The surface this nanobody covers, on a nucleotidyltransferase domain-containing protein from Anaerolineae, combines strands and loops rich in acidic side chains with neighbouring helices that expose aromatic ones.

Target sequence: MAKTAAQVTDEEMAVYRTTAQRREEQERQEQIQRRQRALSLAQQAARLLRTDFQAKQVILFGSLARGDFFHRRSDIDLVVTGVKSQDFWRAWSALDKLGGEFEIDLVDIETASPSLHLVLEQEGIEL

Starting nanobody: DVQLQASGGGSVQAGGSLRLSCVASQNVHNFRQMGWYRQVPGSQRERVALIHGNYTMYAGSVEGRFTISRDNAKNSIYLQMNNLKPEDSAVYYCRASYDQSYWGQGTQVTVSS

Co-folded model of the target and the binder:
Amino acid sequence: MAKTAAQVTDEEMAVYRTTAQRREEQERQEQIQRRQRALSLAQQAARLLRTDFQAKQVILFGSLARGDFFHRRSDIDLVVTGVKSQDFWRAWSALDKLGGEFEIDLVDIETASPSLHLVLEQEGIEL
Amino acid sequence: DVQLQASGGGSVQAGGSLRLSCVASQNVHNFRQMGWYRQVPGSQRERVALIHGNYTMYAGSVEGRFTISRDNAKNSIYLQMNNLKPEDSAVYYCRASYDQSYWGQGTQVTVSS
Repeated sequence: MAKTAAQVTDEEMAVYRTTAQRREEQERQEQIQRRQRALSLAQQAARLLRTDFQAKQVILFGSLARGDFFHRRSDIDLVVTGVKSQDFWRAWSALDKLGGEFEIDLVDIETASPSLHLVLEQEGIEL
Repeated sequence: DVQLQASGGGSVQAGGSLRLSCVASQNVHNFRQMGWYRQVPGSQRERVALIHGNYTMYAGSVEGRFTISRDNAKNSIYLQMNNLKPEDSAVYYCRASYDQSYWGQGTQVTVSS
């Protein structure tokens, strides 16, 4: 016979609360580790852009920069300055080859909207 | 959560045309970037065409043959593929992103010589 919530004993409720607490801690630790991997990849991307594509600045923005909860679907969002227009697509393609866990969205500063410029001022982190 | 529905794949002979569609479950105006990617078995997925704001960009291998477009009223993006070549055969995926990536299911494009 299946129990309803009203029939669950105090001891059973304590086990459920402890299980929920352990699950929350596991999710928090996974998010911290995922964020660390994303930051490491963002730094690798910045180095590649500077060395191979003559980028002057690489600026991180979005959830990784803000410190939001970093989801499995979260992107690494970068703005770059100093990359020649004819090289931009090739630069982005080179970033794709660094690893597949995270999508890297690359924006040329020359195409950034006014609203993105405000985002960069508020939360941008130069890498 | 965002859902994307890709369609329009099929088989055509070389030189033919196809139009892919991707319908989003929310307003496409909400995304910073939308685009089309393709993948053949055993290869890395590659970016084909992209809309970012008012800008469009294309892989060199498809420029002049493919056109990406957006219809805000229908919450859709499209990929018009003309003068198709056997090397365009792949599974095509649409993607939308603001801070997170959302992917459609693939639609197969097969171009016979």

Every structure and effect below comes from computational prediction, with nothing measured. Numbering runs sequentially along each chain, not by an antibody scheme. Substitutions are always in the binder, and each variant is built on the best design so far, which I'll call the template.

The first variant pairs Asp99Tyr with Tyr102Trp in CDR3. Asp99 forms a salt bridge with target Arg66 but sits near the like-charged Asp77, while Tyr102 rests against target Arg73. Modeling suggests that the binder loses affinity, so the template stays. Trp102 keeps the same partner, and Tyr99 lies against target Phe61, Gly62 and Asp77. The lost salt bridge may be the cost, though neither substitution is tested alone.

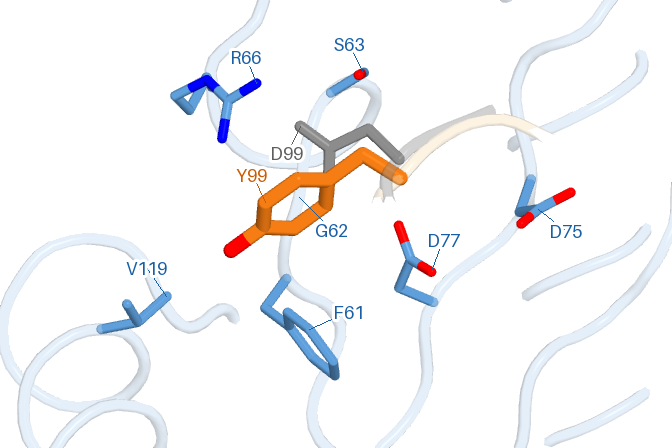
Asp99Tyr, with the old side chain gray, the new one orange, and target residues including Phe61, Arg66 and Asp77 blue. These views use one predicted model apiece and draw its polar contacts as dashes; only those that persist from model to model count as bonds in the text.

Gln33Tyr changes a CDR1 residue that touches target Trp92 and Asp105. In silico, affinity improves over the template, and the substitution is carried forward. Tyr33 contacts target Asp105 and Val107, so its ring probably suits this partly hydrophobic strand better than an amide does.

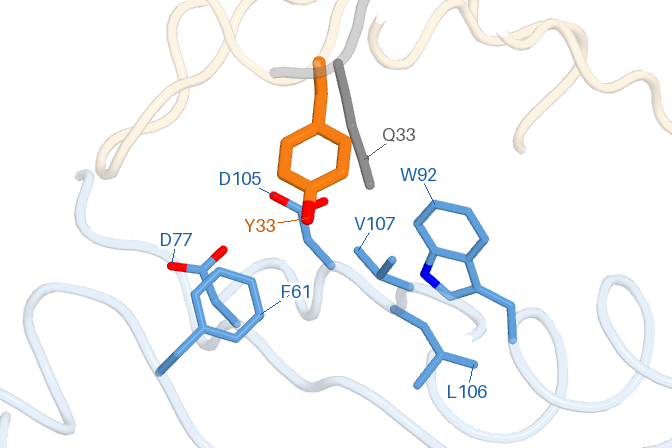
Gln33Tyr beside target Trp92, Asp105 and Val107.

Ser97Lys replaces a CDR3 serine hydrogen-bonded to target Asp75. Evaluated computationally, it hurts binding badly and is dropped. The lysine forms salt bridges with target Asp75 and Asp77, but binder Asp99 loses its backbone hydrogen bond to target Asp75, and binder Gln100 leaves target His71. In this template, fitting the longer side chain may disturb the loop.

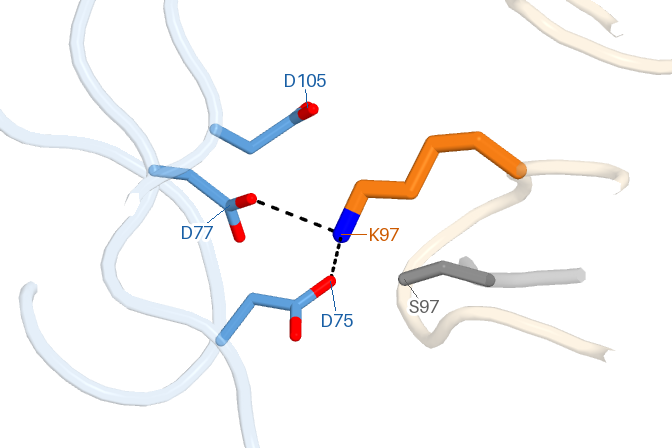
Ser97Lys among target Asp75, Asp77 and Asp105.

Now, when it comes to Arg32Tyr, at a CDR1 position resting on target Phe61, predicted binding stays about where it was, and the template stands. Tyr32 reaches target Val107 and Leu116, while binder Tyr33 and Ser97 each lose a contact. The gains and losses plausibly cancel.

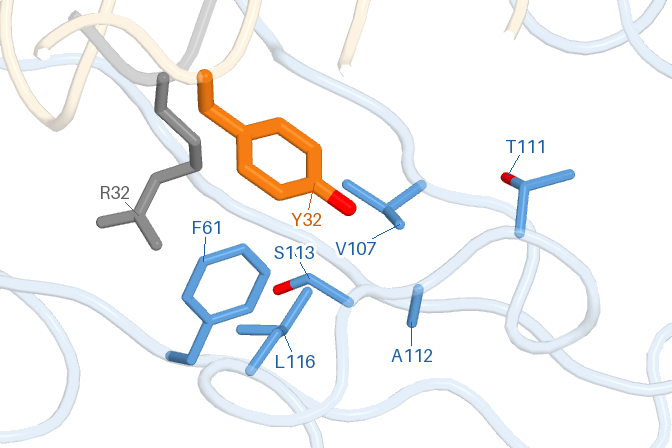
Arg32Tyr with target Phe61, Val107 and Leu116.

Leu50Arg, Met57Leu and Asp99Asn come together. In CDR2, Leu50 touches target Trp92 and Met57 touches target Phe88 and Trp89, while Asp99 in CDR3 pairs with target Arg66. In their presence, modelled binding appears greatly diminished, and they are discarded. The binder cannot be placed reliably, so there are no new contacts to read. A charge forced into the aromatic patch is one suspect.

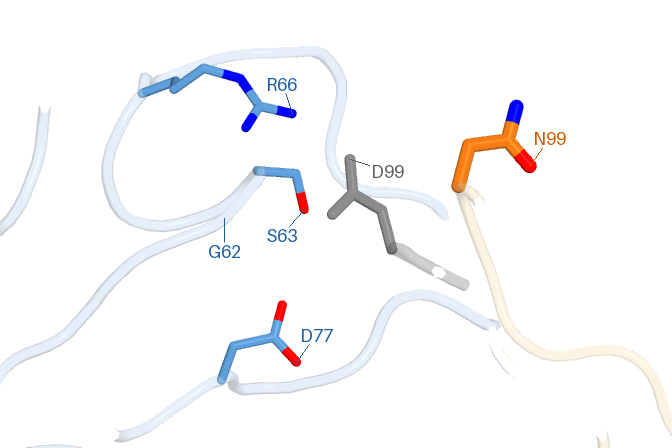
Asp99Asn near target Ser63, Arg66 and Asp77.

Another variant combines Leu50Ile, Tyr98Trp and Asp99Asn. Leu50 and Asp99 have the partners just described, and Tyr98 in CDR3 only grazes target Asp77. Modeling suggests that the binder retains its affinity, and the template is unchanged. Ile50 touches target Trp89 and Trp92, Trp98 finds no lasting partner, and Asn99 sheds both the salt bridge and the nearby repulsion. Asp99Asn is thus unlikely to explain the previous loss by itself.

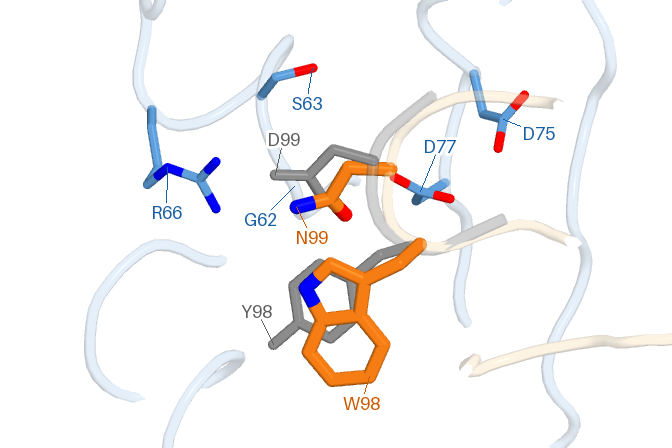
Asp99Asn and Tyr98Trp near target Arg66, Asp75 and Asp77.

Next are His52Gln, Tyr55Arg and Ser97Lys. In CDR2, His52 touches target Val107 and Tyr55 touches target Thr111, while Ser97 bonds to target Asp75. Computed affinity improves, and this becomes the template.

The binder shifts its pose. Gln52 contacts target Phe88 and Val107 and hydrogen-bonds to Thr111 and the backbone of Leu106 and Asp108. Arg55 pairs with target Asp108 and Glu110, and Lys97 with target Asp75, Asp77 and Asp105. Some contacts go, including binder Asp99's salt bridge. The new pose may accommodate a lysine that was harmful alone, but the credit belongs to the set.

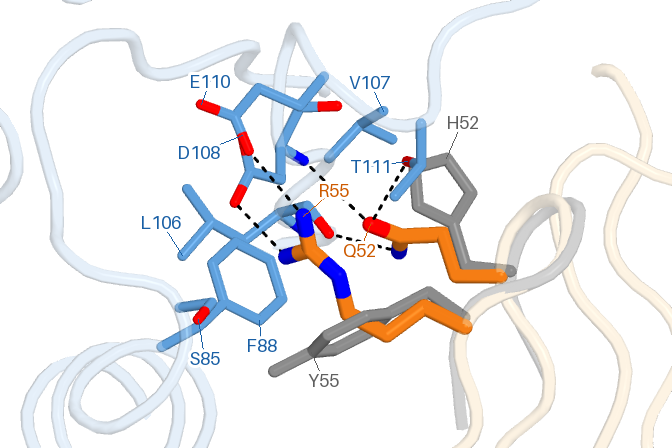
His52Gln and Tyr55Arg, with the old binder laid onto the new pose, near target Val107, Asp108, Glu110 and Thr111.

Gln52Leu, Tyr58Met and Ala59Val all fall in CDR2. Gln52 holds that hydrogen-bond network, while Tyr58 brushes target Trp89 and Ala59 sits against it. The combination is predicted to hurt binding severely and is dropped. Positions 58 and 59 keep their contacts, but Leu52 has no stable partner. Leucine's side chain cannot hydrogen-bond, which probably accounts for much of the loss.

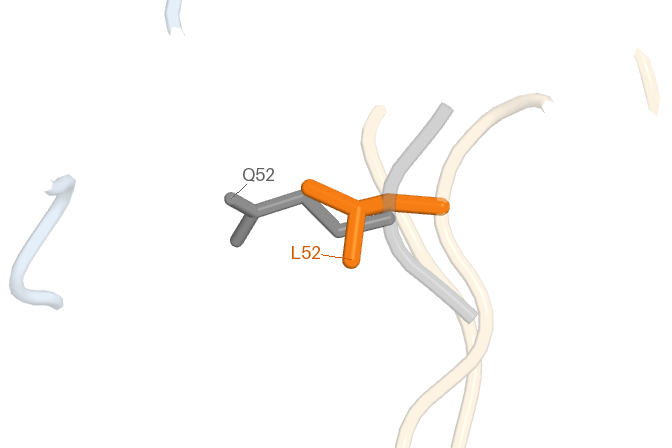
Gln52Leu, with the old binder laid onto the new pose and no target residue close enough to draw.

Now take Tyr33Phe, Arg55Met and Thr56Ile. Tyr33 touches target Trp92 and hydrogen-bonds to Asp105, Arg55 has its two salt bridges, and Thr56 in CDR2 has no regular contact. Predicted binding stays about level, so the template remains. Phe33 keeps the packing without the hydrogen bond, Met55 lies against target Phe88 and Thr111, and Ile56 stays uninvolved. Nonpolar contact, or the return of binder Asp99's salt bridge, may offset the lost charge pairs.

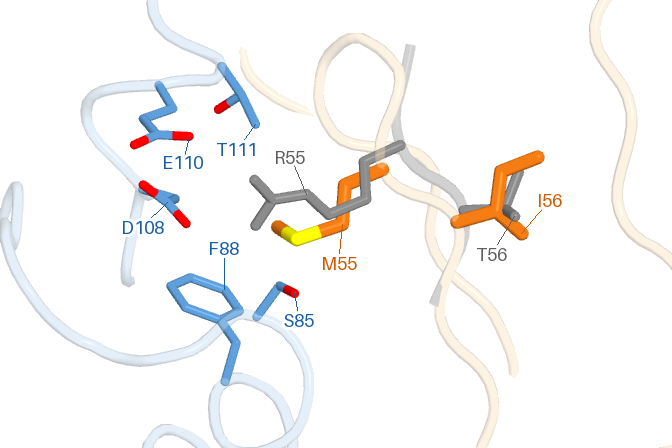
Arg55Met and Thr56Ile near target Phe88, Asp108, Glu110 and Thr111.

Arg32Ser, Tyr58Met and Arg95Tyr are tried together. Arg32 now contacts target Phe61 and Asp77, Tyr58 skims target Trp89, and Arg95 in CDR3 bridges target Asp75, Glu103 and Asp105. With these present, modelled binding appears diminished, and none is kept. Ser32 and Met58 hardly reach the target, and Tyr95 only hydrogen-bonds to target Asp105. Removing positive charge from so acidic a surface is the likely cost.

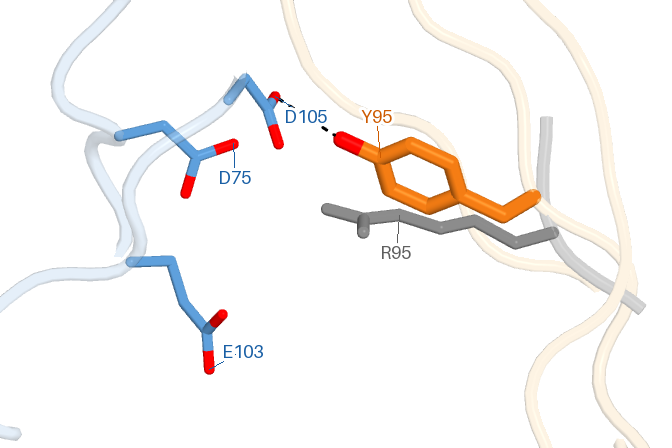
Arg95Tyr facing target Asp75, Glu103 and Asp105.

Tyr33Trp, Gly53Asp and Arg55Gln alter the ring on target Trp92 and Asp105, a CDR2 glycine just reaching target Thr111, and the partner of target Asp108 and Glu110. Modeling suggests that the binder loses a great deal of affinity, so the template holds. Trp33 still packs, but Asp53 and Gln55 make only glancing contact, and binder Gln52 loses part of its network. Adding negative charge while removing positive charge near target carboxylates may loosen CDR2, and the bulkier ring could contribute.

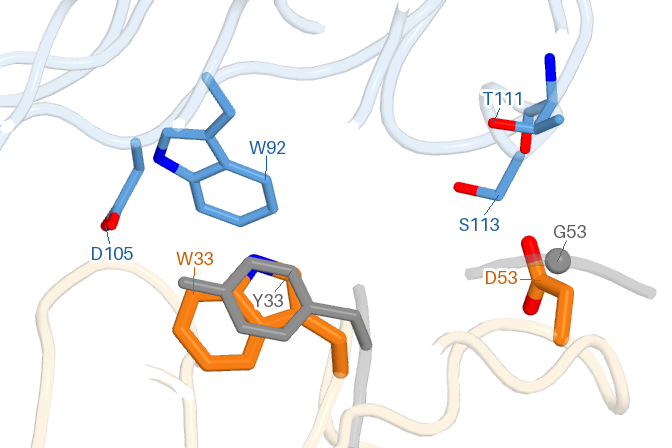
Tyr33Trp and Gly53Asp with target Trp92, Asp105, Thr111 and Ser113.

Tyr33Asn and Gly53Leu start from those same tyrosine and glycine contacts. In silico, affinity is on par with the template, which is retained. Asn33 hydrogen-bonds to target Asp105 and the Leu106 backbone, and Leu53 settles against target Thr111 and Ser113. Binder Arg32 and Arg95 each lose a salt bridge, perhaps cancelling the gains.

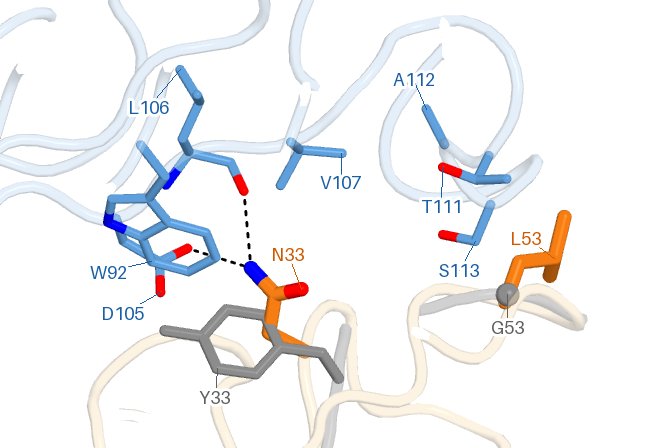
Tyr33Asn and Gly53Leu with target Asp105, Leu106, Thr111 and Ser113.

Arg32Tyr with Lys97Ser removes two charges, one on target Phe61 and Asp77, the other among target Asp75, Asp77 and Asp105. By computation, the pair neither helps nor hurts binding appreciably, and it is not adopted. Tyr32 meets target Phe61 and Leu116, and Ser97 hydrogen-bonds to target Asp105. Added aromatic packing may compensate for the missing salt bridges.

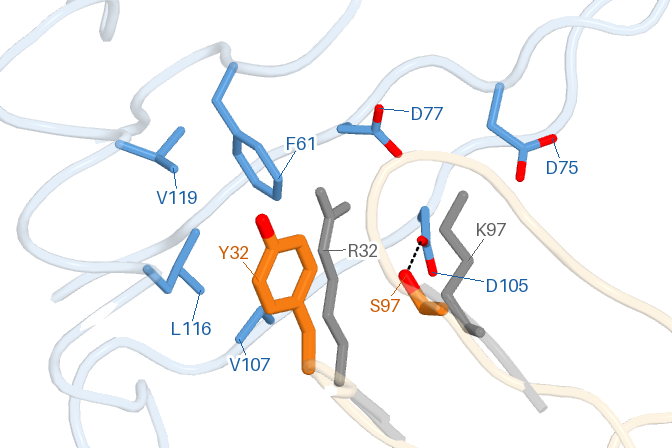
Arg32Tyr and Lys97Ser with target Phe61, Asp75, Asp77, Asp105 and Leu116.

As for Arg55Tyr, it restores the starting residue where arginine engages target Asp108, Glu110 and Thr111. Predicted binding gets much worse, so arginine stays. Tyr55 finds no consistent contact, and binder Tyr33, Leu50 and Gln52 each lose an aromatic partner. Since the variant containing Met55 holds level, lost charge may be only part of the reason, with the ring also fitting the shifted pose poorly.

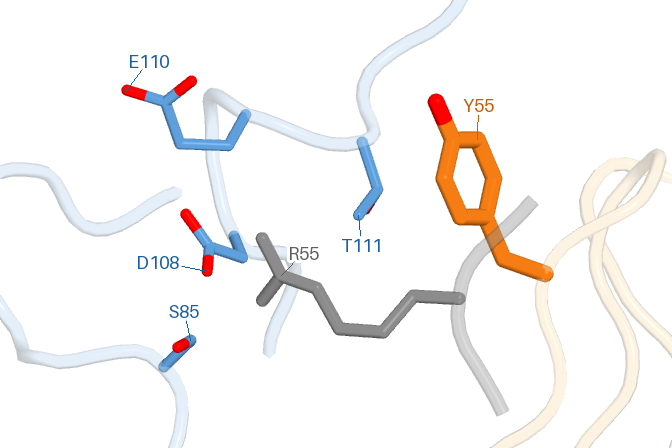
Arg55Tyr near target Ser85, Asp108, Glu110 and Thr111.

Tyr58Met and Arg95Lys change the light contact with target Trp89 and the arginine bridging target Asp75, Glu103 and Asp105. In their presence, modelled binding appears essentially unaffected, and the template stands. Met58 remains peripheral, and Lys95 still pairs with target Glu103 and Asp105, suggesting that either cation serves.

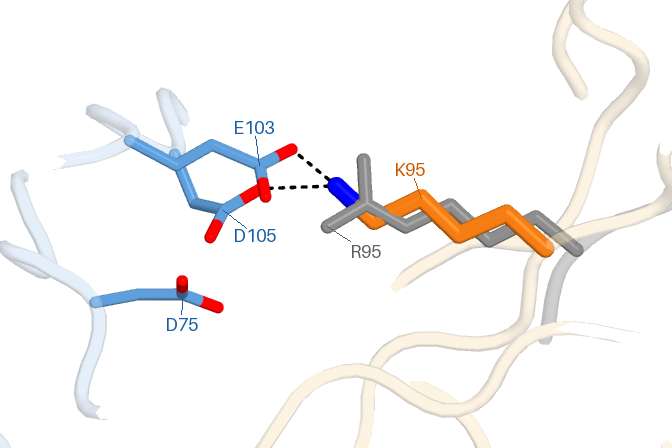
Arg95Lys facing target Asp75, Glu103 and Asp105.

Arg95Ser changes that same bridging arginine on its own. Modeling suggests that the binder loses affinity, and the substitution is dropped. Ser95 makes no sustained contact, and binder Arg32 loses its salt bridge to target Asp77. Together with the lysine and tyrosine variants, this points to a need for a long, positive side chain.

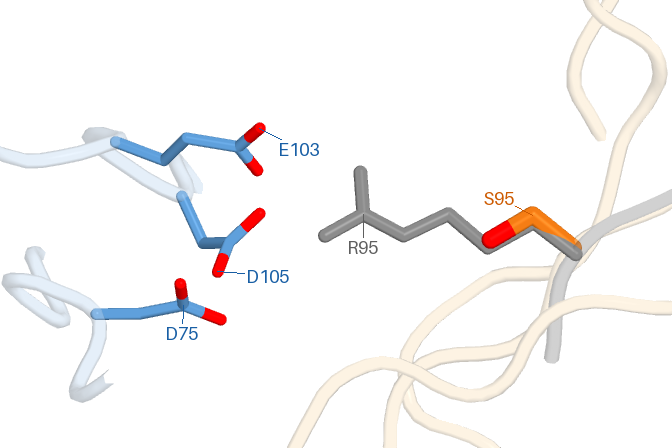
Arg95Ser facing target Asp75, Glu103 and Asp105.

Arg32Gly, Leu50Ala and Lys97Tyr replace, respectively, the residues on target Phe61 and Asp77, on target Trp89 and Trp92, and in the target's aspartate cluster. In silico, affinity declines relative to the template, which is kept. Gly32 has no reliable contact, Ala50 reaches only target Trp92, and Tyr97 rests on target Phe61 and Asp77. Lost packing and lost charge could both contribute.

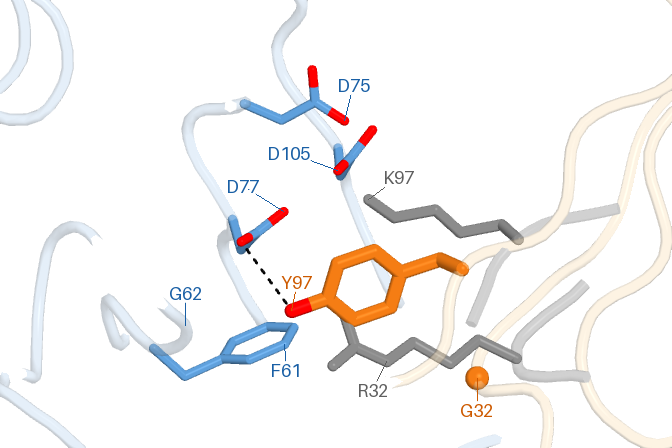
Lys97Tyr and Arg32Gly with target Phe61, Asp75, Asp77 and Asp105.

Arg32Tyr and Leu50Ile again change the arginine on target Phe61 and Asp77 and the leucine on the two target tryptophans. Evaluated computationally, the pair helps binding and is carried forward. Tyr32 covers target Phe61 and Leu116, Ile50 keeps both tryptophans, binder Tyr33 regains target Val107, and binder Ser101 hydrogen-bonds to target Asp75. Better nonpolar fit, with Lys97 still serving the aspartates, is a plausible reason, though the substitutions are not separated on this template.

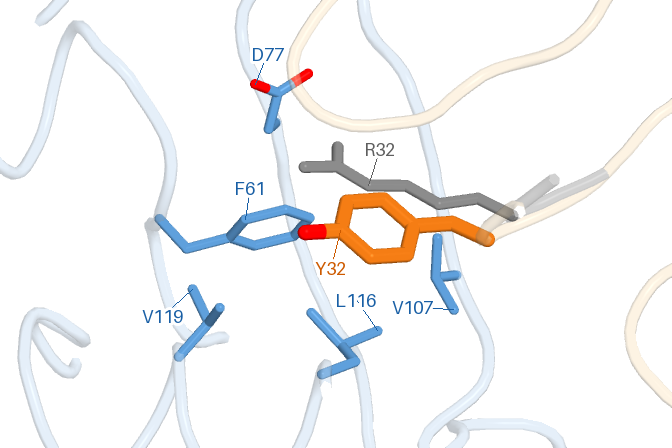
Arg32Tyr with target Phe61, Asp77, Val107 and Leu116.

That variant is the best overall, carrying Arg32Tyr, Gln33Tyr, Leu50Ile, His52Gln, Tyr55Arg and Ser97Lys. It is predicted to bind far better than the start, with a confidently modelled interface.

Final sequence: DVQLQASGGGSVQAGGSLRLSCVASQNVHNFYYMGWYRQVPGSQRERVAIIQGNRTMYAGSVEGRFTISRDNAKNSIYLQMNNLKPEDSAVYYCRAKYDQSYWGQGTQVTVSS

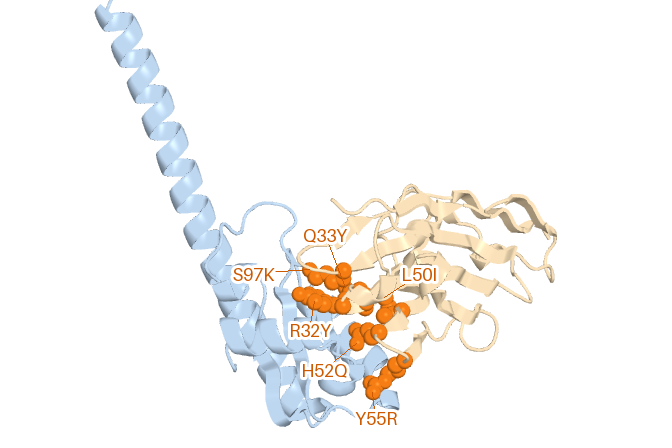
The final complex, with the target pale blue, the binder pale orange and the changed side chains as orange spheres.

The predictions favor a binder that brings positive charge to the target's acidic cluster of Asp75, Asp77, Glu103 and Asp105. That means arginine or lysine at binder position 95, with Lys97 favored only in the company of Gln52 and Arg55. In CDR2, they favor glutamine at 52 to hydrogen-bond with the target backbone and a long, flexible side chain at 55, where arginine reaches target Asp108 and Glu110.

Around those polar contacts, they favor packing. Binder Tyr32 covers target Phe61 and Leu116, and Tyr33 covers target Trp92 and Val107, although variants with Phe33 or Asn33 hold level. Binder Ile50, Met57 and Ala59 meet the aromatic patch of target Phe88, Trp89 and Trp92, joined by framework Arg47, which also pairs with target Asp96.

The clearest things to avoid, by prediction, are serine at 95, tyrosine at 55 in the shifted pose, and Lys97 without the CDR2 changes. Leucine at 52, arginine at 50, aspartate at 53 and tyrosine at 99 are also suspect, though each appears only alongside other substitutions.